Single replacements in a minibinder against a barstar domain-containing protein

An exposed tyrosine on a strand was the most distinctive residue of this site, offering a partner its aromatic ring, its hydroxyl and the backbone beneath them. Around it lay a second tyrosine, several histidines and a largely polar loop. The target was a barstar (barnase inhibitor) domain-containing protein from Pseudomonadota, and the sequence used may represent only one domain of it. All structures and outcomes described here were computed, and no affinity was measured.

Target sequence: MSLFKTVPPNVVQSIRAFRVTDLQAEAGRLGQHFLYAYCAEATTKQQVLANIAHAFHFPKHFGKNFDALADCLTDLAHKSGPQPGFIVVIEQLPNTPKFDKEARETLLDVFRDSADFWADKKVAFRVFYSFQ

Starting design: GYEPYTKTPEGIREYLRMARRELEELLRRDDKEGIRRFRRELQQMESAAMNYFMARGASDKFLQSIQSAVHPVYEFYDSN

Computed backbone of the complex, before any changes:
Amino acid sequence: MSLFKTVPPNVVQSIRAFRVTDLQAEAGRLGQHFLYAYCAEATTKQQVLANIAHAFHFPKHFGKNFDALADCLTDLAHKSGPQPGFIVVIEQLPNTPKFDKEARETLLDVFRDSADFWADKKVAFRVFYSFQ
Amino acid sequence: GYEPYTKTPEGIREYLRMARRELEELLRRDDKEGIRRFRRELQQMESAAMNYFMARGASDKFLQSIQSAVHPVYEFYDSN
């Protein structure tokens, strides 16, 4: 039985009851890519974006802004062909004055837009996040 | 494959050295399908290493060090 019986294939949600190790194991079982970013030391928008870019191996010239993030999240194939799907985990996102409510909501909206993009291509894209 | 290498930091580094040399050869031969397969296999190796150490309680800083070790091979791929 799949761990994701109740998790649609293109959703952005809080990690809540899922353990990261269970999500990674499920990515292995499904043959899907596991993308993991740990943001505990980031306190600003640029630091969050830099951590994500490093963890997901975005191109060297990644601009540290939300438009650049959206572009990179829809180009995860990197010329490698069809994709089996993605499980994305972003842990310990900051809740600070330099990464405020608007920035946090915008970040999640970028991931939701990216999930919709992959849904149109019939590619699973599940995102699990946690805030400090 | 990569699975014998992903259980120690030394193994991961050795695999990445061999992978870099393999990518250089694929590029020299202009082996387009091999280059595409290489990218996917690198991602699979990184995921396997992450899984192995996560299951054994590795710290988040250690897991980030795995990502940092792999990152230069991705950058070389992206430059070519």
């Amino acid at each position: 039985m799949s761990l994701f019986k109740t998790v649609p294939p293109n959703v952005v949600q809080s990690i809540r009851a899922f353990r990261v190790t269970d999500l990674q194991a499920e990515a292995g079982r499904l043959g899907q890519h596991f993308l993991y970013a740990y943001c505990a030391e980031a306190t600003t928008k640029q630091q969050v974006l830099a951590n994500i870019a490093h963890a997901f191996h975005f191109p060297k010239h990644f601009g540290k802004n939300f438009d650049a993030l959206a572009d990179c999240l829809t180009d995860l194939a990197h010329k490698s062909g069809p994709q089996p799907g993605f499980i994305v985990v972003i842990e310990q996102l900051p809740n600070t004055p330099k990464f405020d409510k608007e920035a946090r909501e915008t970040l999640l909206d970028v991931f939701r837009d990216s999930a919709d993009f992959w849904a149109d291509k019939k590619v699973a894209f599940r995102v699990f996040y946690s805030f400090q | 494959g990569y699975e014998p290498y992903t259980k120690t930091p030394e193994g991961i580094r050795e695999y990445l050295r061999m992978a870099r040399r393999e990518l250089e050869e694929l590029l020299r031969r202009d082996d387009k399908e091999g280059i595409r397969r290489f990218r996917r296999e690198l991602q699979q190796m990184e995921s396997a290493a992450m899984n192995y150490f996560m299951a054994r309680g590795a710290s988040d800083k250690f897991l980030q060090s795995i990502q940092s070790a792999v990152h230069p091979v991705y950058e070389f791929y992206d430059s070519n």

The 80-residue binder met the target with its second and third helices, both of which reached the exposed tyrosine, Y36. Each variant carried one replacement in the best design so far and was compared with that design. A replacement was carried forward only where stated.

The first variant replaced E with N at position 46, in the binder's second helix, where the glutamate lay against target H57 and hydrogen-bonded to it. The variant came out behind in the prediction. It could not be placed on the target with confidence, so its contacts were unknown. Asparagine is shorter and uncharged, and may have been a poorer partner for the histidine.

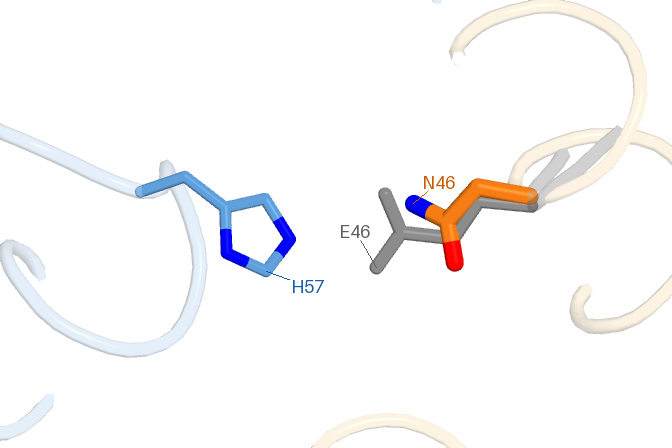
E to N at position 46 near target H57, with the variant laid onto the earlier design's pose, the old side chain in gray, the new one in orange and the target in blue. Throughout, dashed lines are the polar contacts of just the one model drawn; the description keeps to bonds found in a majority of the models.

Further along that helix, N to G at position 51 removed a side chain that rested on target Q24 and formed a hydrogen bond with it. Computed binding went up sharply, and G51 was kept. The glycine only grazed Q24, but binder S47 gained a side-chain hydrogen bond to that residue, and binder H71 gained one to the backbone of target H54. Removing the side chain probably let the helix and Q24 settle together more favorably, enough to outweigh the usual cost of glycine in a helix.

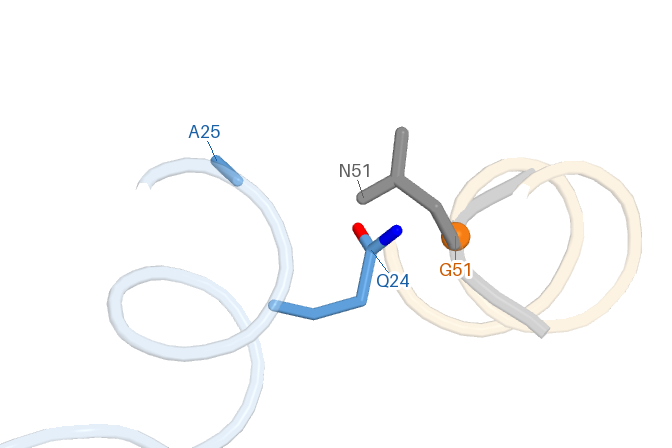
N to G at position 51, with target Q24 and A25.

In the third helix, Q to S at position 67 shortened a residue that hydrogen-bonded to the backbone of target Y36 and leaned on target A55. The predicted effect was strongly negative. Serine made only glancing contact with target H54, A55 and H57, while binder M50 lost its contact with Y36 and binder M54 its contact with target Q24. The hydroxyl was presumably too close to its own helix to reach the target strand.

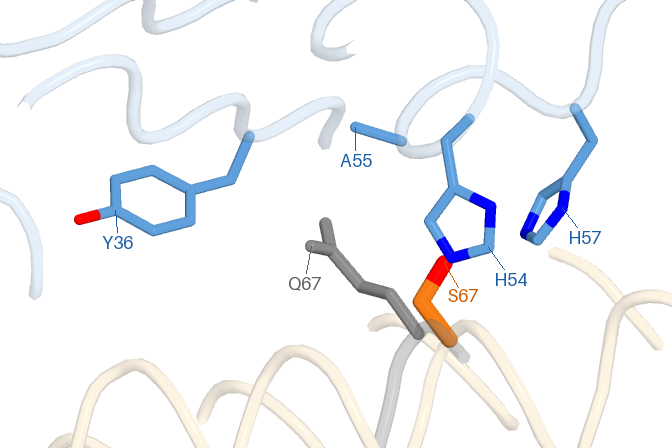
Q to S at position 67, with target Y36, H54, A55 and H57.

Q to V at position 67 exchanged the same glutamine, with its bond to the target backbone, for a branched hydrocarbon. This variant came out far behind in the prediction. Valine sat against target H54 and A55 but could not form the hydrogen bond. Binder M54 also came away from target T21 and Q24, and binder Q64 no longer lay against target Y38, suggesting that the glutamine helped to position both helices.

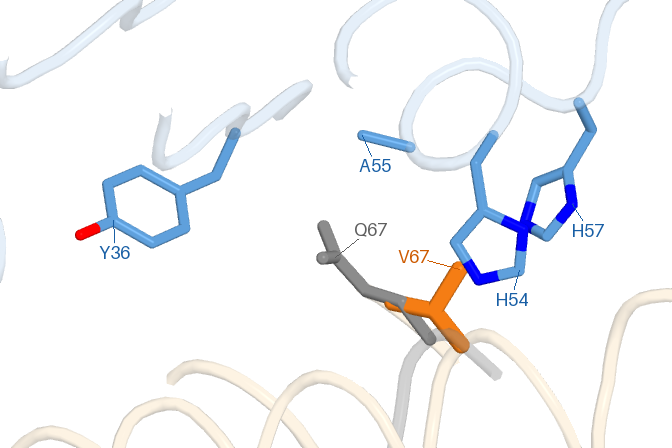
Q to V at position 67, with target Y36, H54, A55 and H57.

D to R at position 60 reversed a charge near the start of the third helix. The aspartate had hydrogen-bonded to target Y36 and touched target Y38, close to the negative charge of target E91. The predicted effect was positive, and R60 joined G51 in the best design so far. Arginine kept a hydrogen bond to Y36, lay against both tyrosines and formed a salt bridge with E91, although binder H71 lost its bond to the backbone of target H54. Turning a repulsion into an attraction was the likely source of the gain, perhaps helped by fuller coverage of the rings.

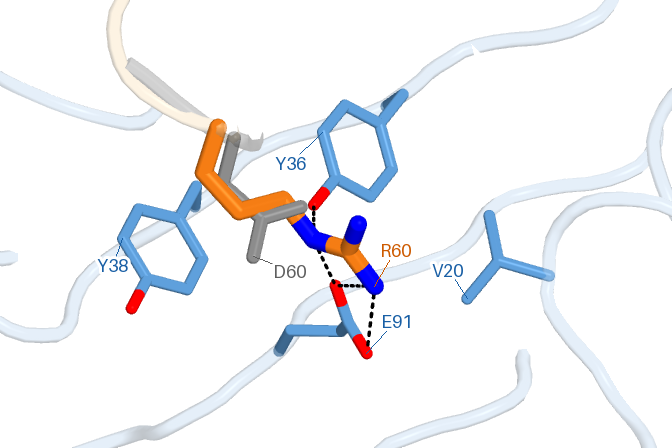
D to R at position 60, with target V20, Y36, Y38 and E91.

On this background, Q to L at position 67 put a nonpolar side chain of similar size in place of the glutamine that bridged target Y36 and A55. Computed binding went down steeply. Leucine retained the contact with A55 but not the bond to the Y36 backbone, and the salt bridge between binder K61 and target E41 disappeared. Filling the space was apparently no substitute for the amide.

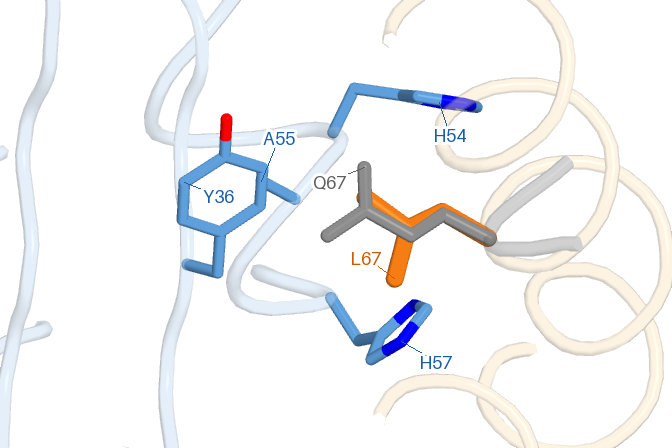
Q to L at position 67, with target Y36, H54, A55 and H57.

In the second helix, S to N at position 47 altered a residue that hydrogen-bonded to target Q24 through both its backbone and its side chain. The prediction was essentially unchanged, and serine stayed. Asparagine kept the backbone bond to Q24 and turned its side chain to target F34, touching that residue and bonding to its backbone. Binder H71 regained its bond to the backbone of target H54. One polar contact seemed to have been traded for another of similar worth.

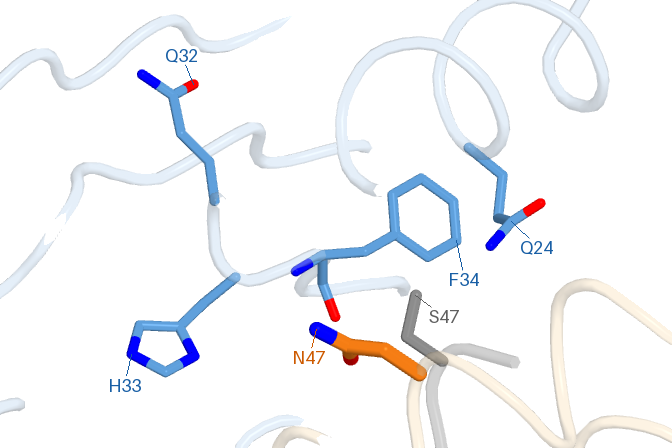
S to N at position 47, with target Q24, Q32, H33 and F34.

S to V at position 47 replaced the hydroxyl that bonded to target Q24 with a nonpolar group. Here the predicted effect was negative. Valine preserved the backbone bond and lay against target Q24 and F34, and the bond from binder H71 to the target H54 backbone returned. Since serine and asparagine each made a side-chain hydrogen bond and valine could not, this position probably favored a polar group.

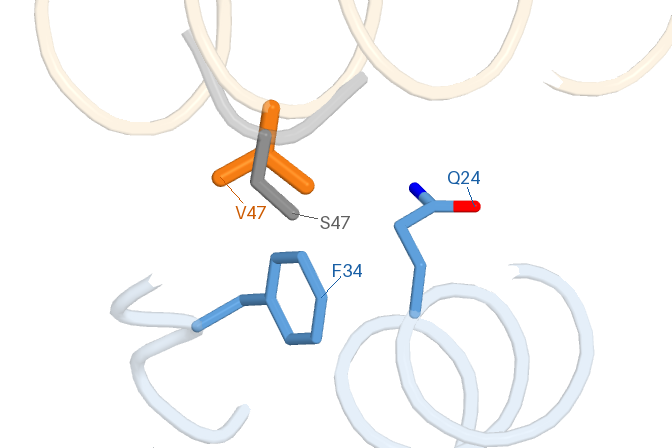
S to V at position 47, with target Q24 and F34.

G to S at position 51 added a small side chain where glycine had only brushed target Q24. Computed binding went down. The serine formed its own hydrogen bond to Q24, but binder S47 lost both of its bonds to that residue. Serine and asparagine at position 51 thus each engaged Q24 and each ranked below glycine, plausibly because they interfered with a better arrangement between Q24 and S47.

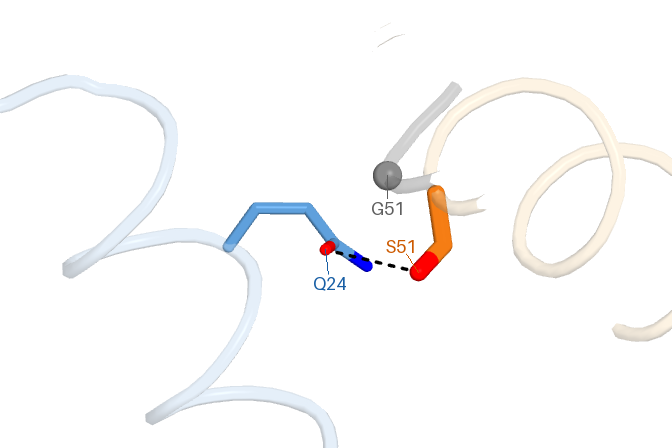
G to S at position 51, with target Q24.

R to A at position 36 trimmed an arginine early in the second helix that rested on S80 in a target loop. The variant came out level in the prediction and was not kept. Alanine still touched S80, suggesting that this contact needed neither the length nor the charge of arginine.

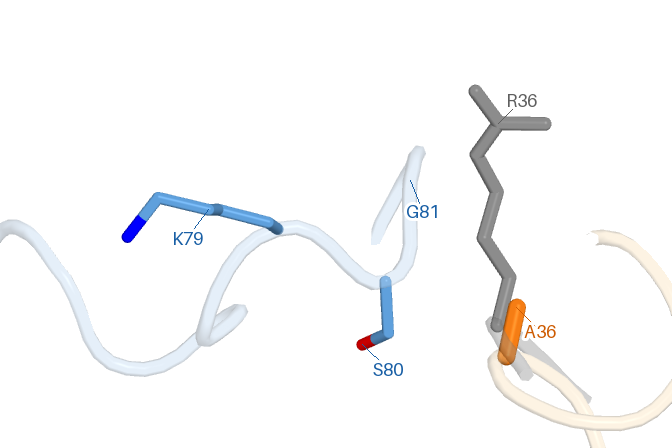
R to A at position 36, with target K79, S80 and G81.

Q to D at position 67 introduced a shorter, acidic residue in place of the glutamine that bonded to the target Y36 backbone and touched target A55. The predicted effect was large and negative, and the modelling gave no reliable placement of the binder. Aspartate has less reach than glutamine and ordinarily cannot donate a hydrogen bond from its side chain, so it may have failed to reproduce the link to the strand.

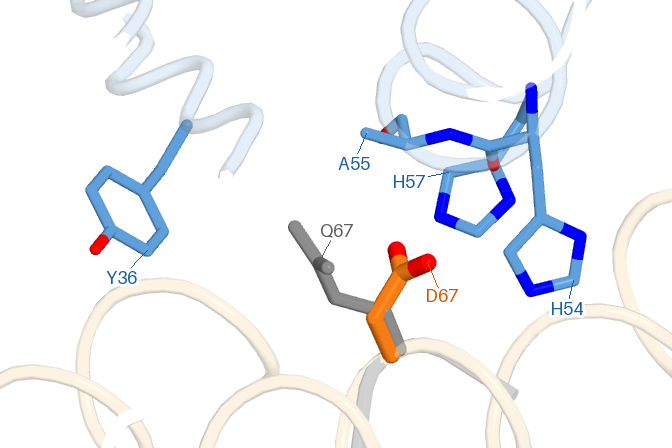
Q to D at position 67, with target Y36, H54, A55 and H57.

R to T at position 36 placed a short polar residue where the arginine met target S80. Computed binding held about steady, and arginine remained. Threonine kept that contact and added a hydrogen bond to the backbone of target K79, while binder H71 bonded to the backbone of target H54. These extra bonds brought no evident benefit.

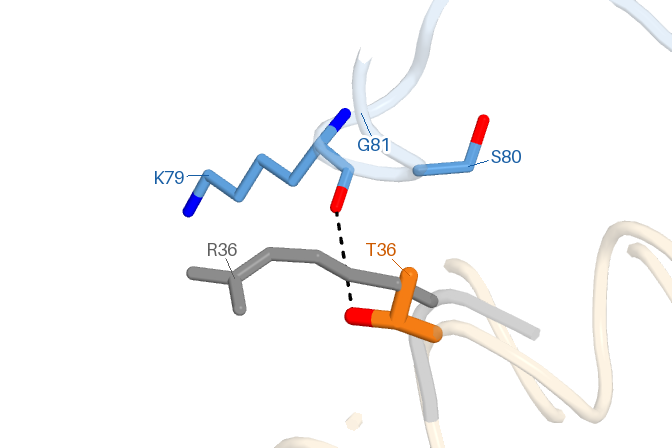
R to T at position 36, with target K79, S80 and G81.

Near the end of the third helix, Y to W at position 77 enlarged a ring that lay on target H78 and hydrogen-bonded to its backbone. The predicted effect was neutral, so the tyrosine stayed. Tryptophan found no lasting contact with the target, and binder R40 lost its bond to the backbone of target S80. Binder V70 and D78, however, came to rest on target H57 and P59, respectively, which may have offset the losses.

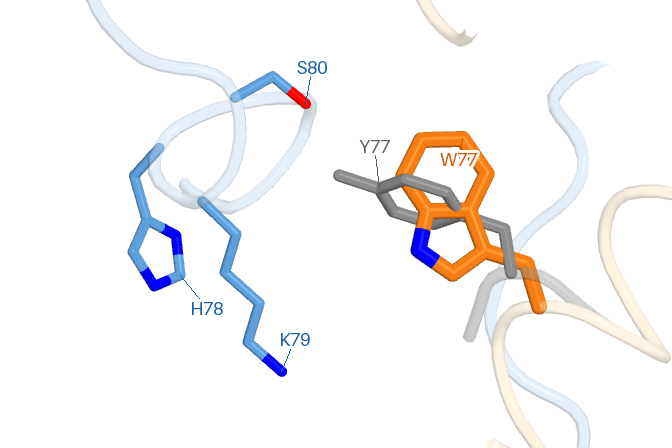
Y to W at position 77, with target H78, K79 and S80.

H to L at position 71 changed a third-helix residue that sat against target H54 and H57 and hydrogen-bonded to the latter. In the prediction, this variant fell behind the best design so far. Leucine still touched H57 but lost the hydrogen bond and the contact with H54. A flat, polar ring probably suited this pair of histidines better than an aliphatic side chain did.

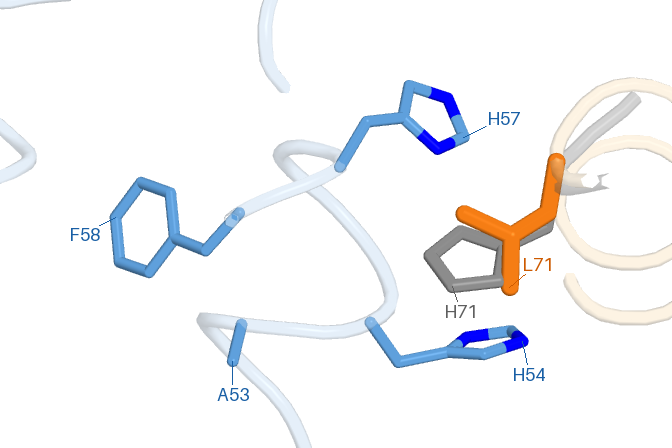
H to L at position 71, with target A53, H54, H57 and F58.

D to S at position 78 removed a charge near the binder's C terminus, where the aspartate only skimmed target H57, P59 and H78. Computed binding hardly moved, and the replacement was not adopted. Serine had no persistent partner on the target, although the bond between binder H71 and the target H54 backbone reappeared. The aspartate seemed to contribute little in this design.

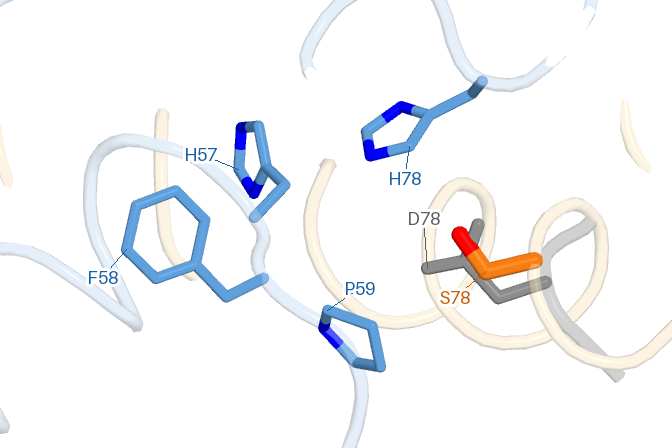
D to S at position 78, with target H57, F58, P59 and H78.

R to K at position 36 conserved the positive charge of the residue lying against target S80. The two designs came out about even in the prediction, and arginine was retained. Lysine touched S80 as alanine and threonine had, consistent with a contact that was indifferent to the kind of side chain.

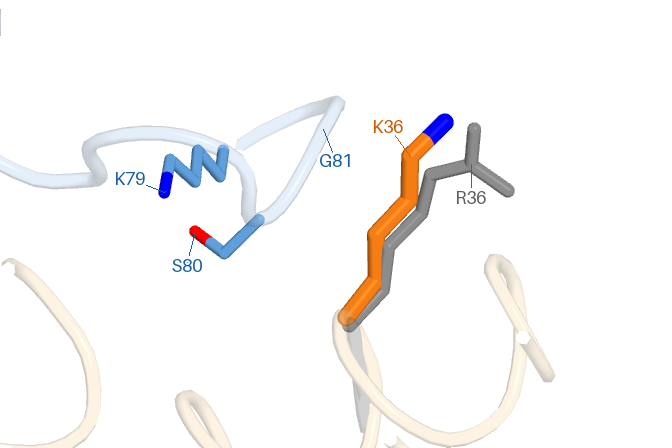
R to K at position 36, with target K79, S80 and G81.

One turn along the second helix, R to F at position 39 put an aromatic ring in place of an arginine that then lay against target H78 and S80. The variant came out far ahead in the prediction, and F39 was carried forward with G51 and R60. Phenylalanine rested on target K79 and S80. Binder S47 and M50 both gained contact with target F34, and binder V70 with target H57, while binder Q43 lost a hydrogen bond to target H33. The ring may have fitted the loop and the hydrocarbon stem of K79 without bringing a like charge near it, allowing closer packing elsewhere.

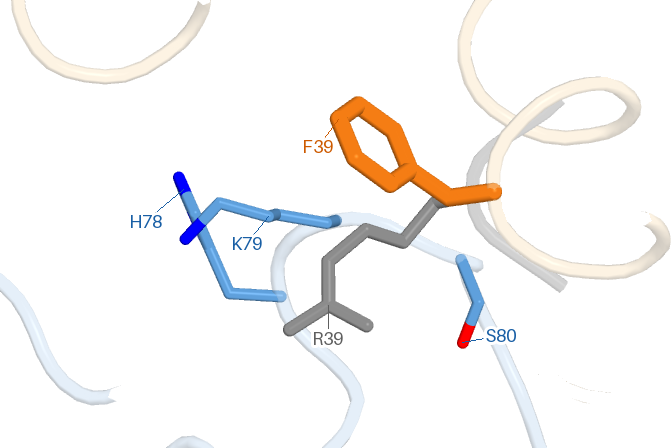
R to F at position 39, with target H78, K79 and S80.

L to V at position 63 shortened a third-helix residue that made only marginal contact with target Y36. There was no appreciable predicted effect, and leucine stayed. Both the valine and binder M54 now lay against Y36. The contacts did not explain why this added packing went unrewarded.

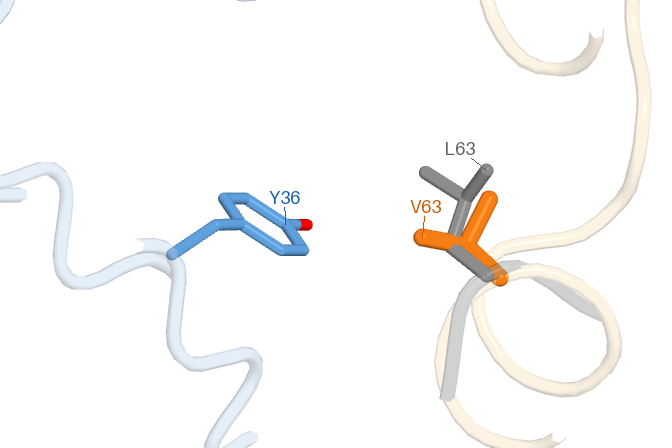
L to V at position 63, with target Y36.

R to K at position 36 was then repeated with F39 nearby, the arginine still resting on target S80. Computed binding again stayed about the same, and the replacement was not kept. Lysine preserved the S80 contact, so the neighboring ring did not appear to have made this position more selective.

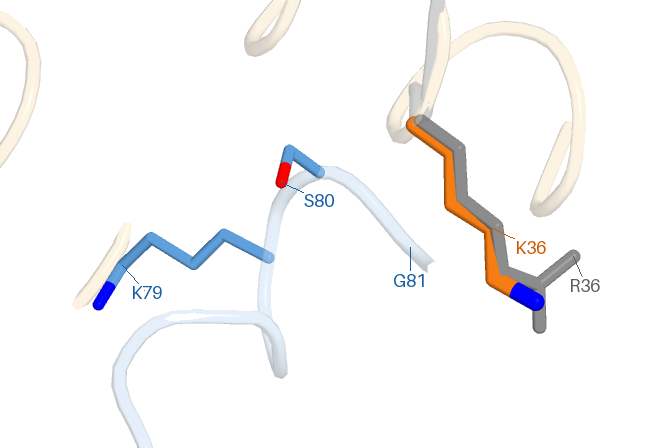
R to K at position 36, shown beside target K79, S80 and G81.

The best design overall carried three replacements: R to F at position 39, N to G at position 51 and D to R at position 60. It came out far ahead of the starting design in the prediction, and its interface was modelled with confidence.

Final design: GYEPYTKTPEGIREYLRMARRELEELLRRDDKEGIRRFFRELQQMESAAMGYFMARGASRKFLQSIQSAVHPVYEFYDSN

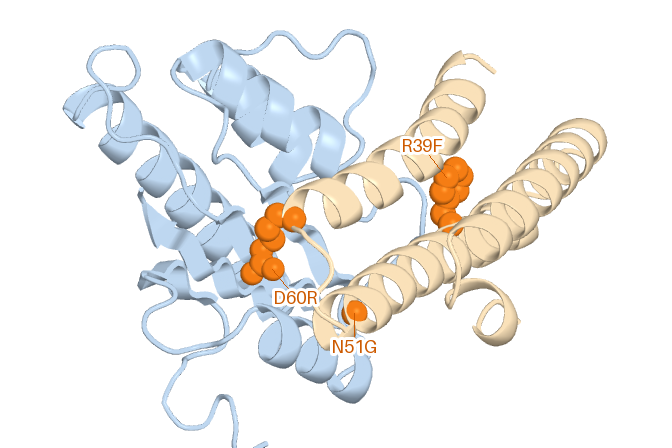
The whole final complex, with the target in pale blue, the binder in pale orange and the side chains that differ from the start as orange spheres.

Taken together, the predictions favored a binder anchored on the target strand bearing Y36 and Y38. Binder position 67 called for glutamine, apparently because its amide could reach the Y36 backbone, and serine, valine, leucine and aspartate were all strongly disfavored. Position 60 favored arginine, which covered both tyrosines and paired with target E91, over an acid. Facing target Q24, the preferred arrangement was glycine at position 51 with a small hydrogen-bonding residue, serine or asparagine, at position 47. Against the target loop at K79 and S80, position 39 favored phenylalanine over arginine, and around target H57 the better partners were glutamate at position 46 and histidine at position 71. Binder M50, M54, K61 and Q64 were among the other interface residues, but their preferences were not tested.

Binder positions 36, 63, 77 and 78 tolerated the replacements tried without benefiting from them. The predictions argued against a negative charge beside target E91, against side chains at position 51 that compete for target Q24, and against exchanging the hydrogen-bonding groups at positions 47, 67 and 71 for nonpolar contact alone.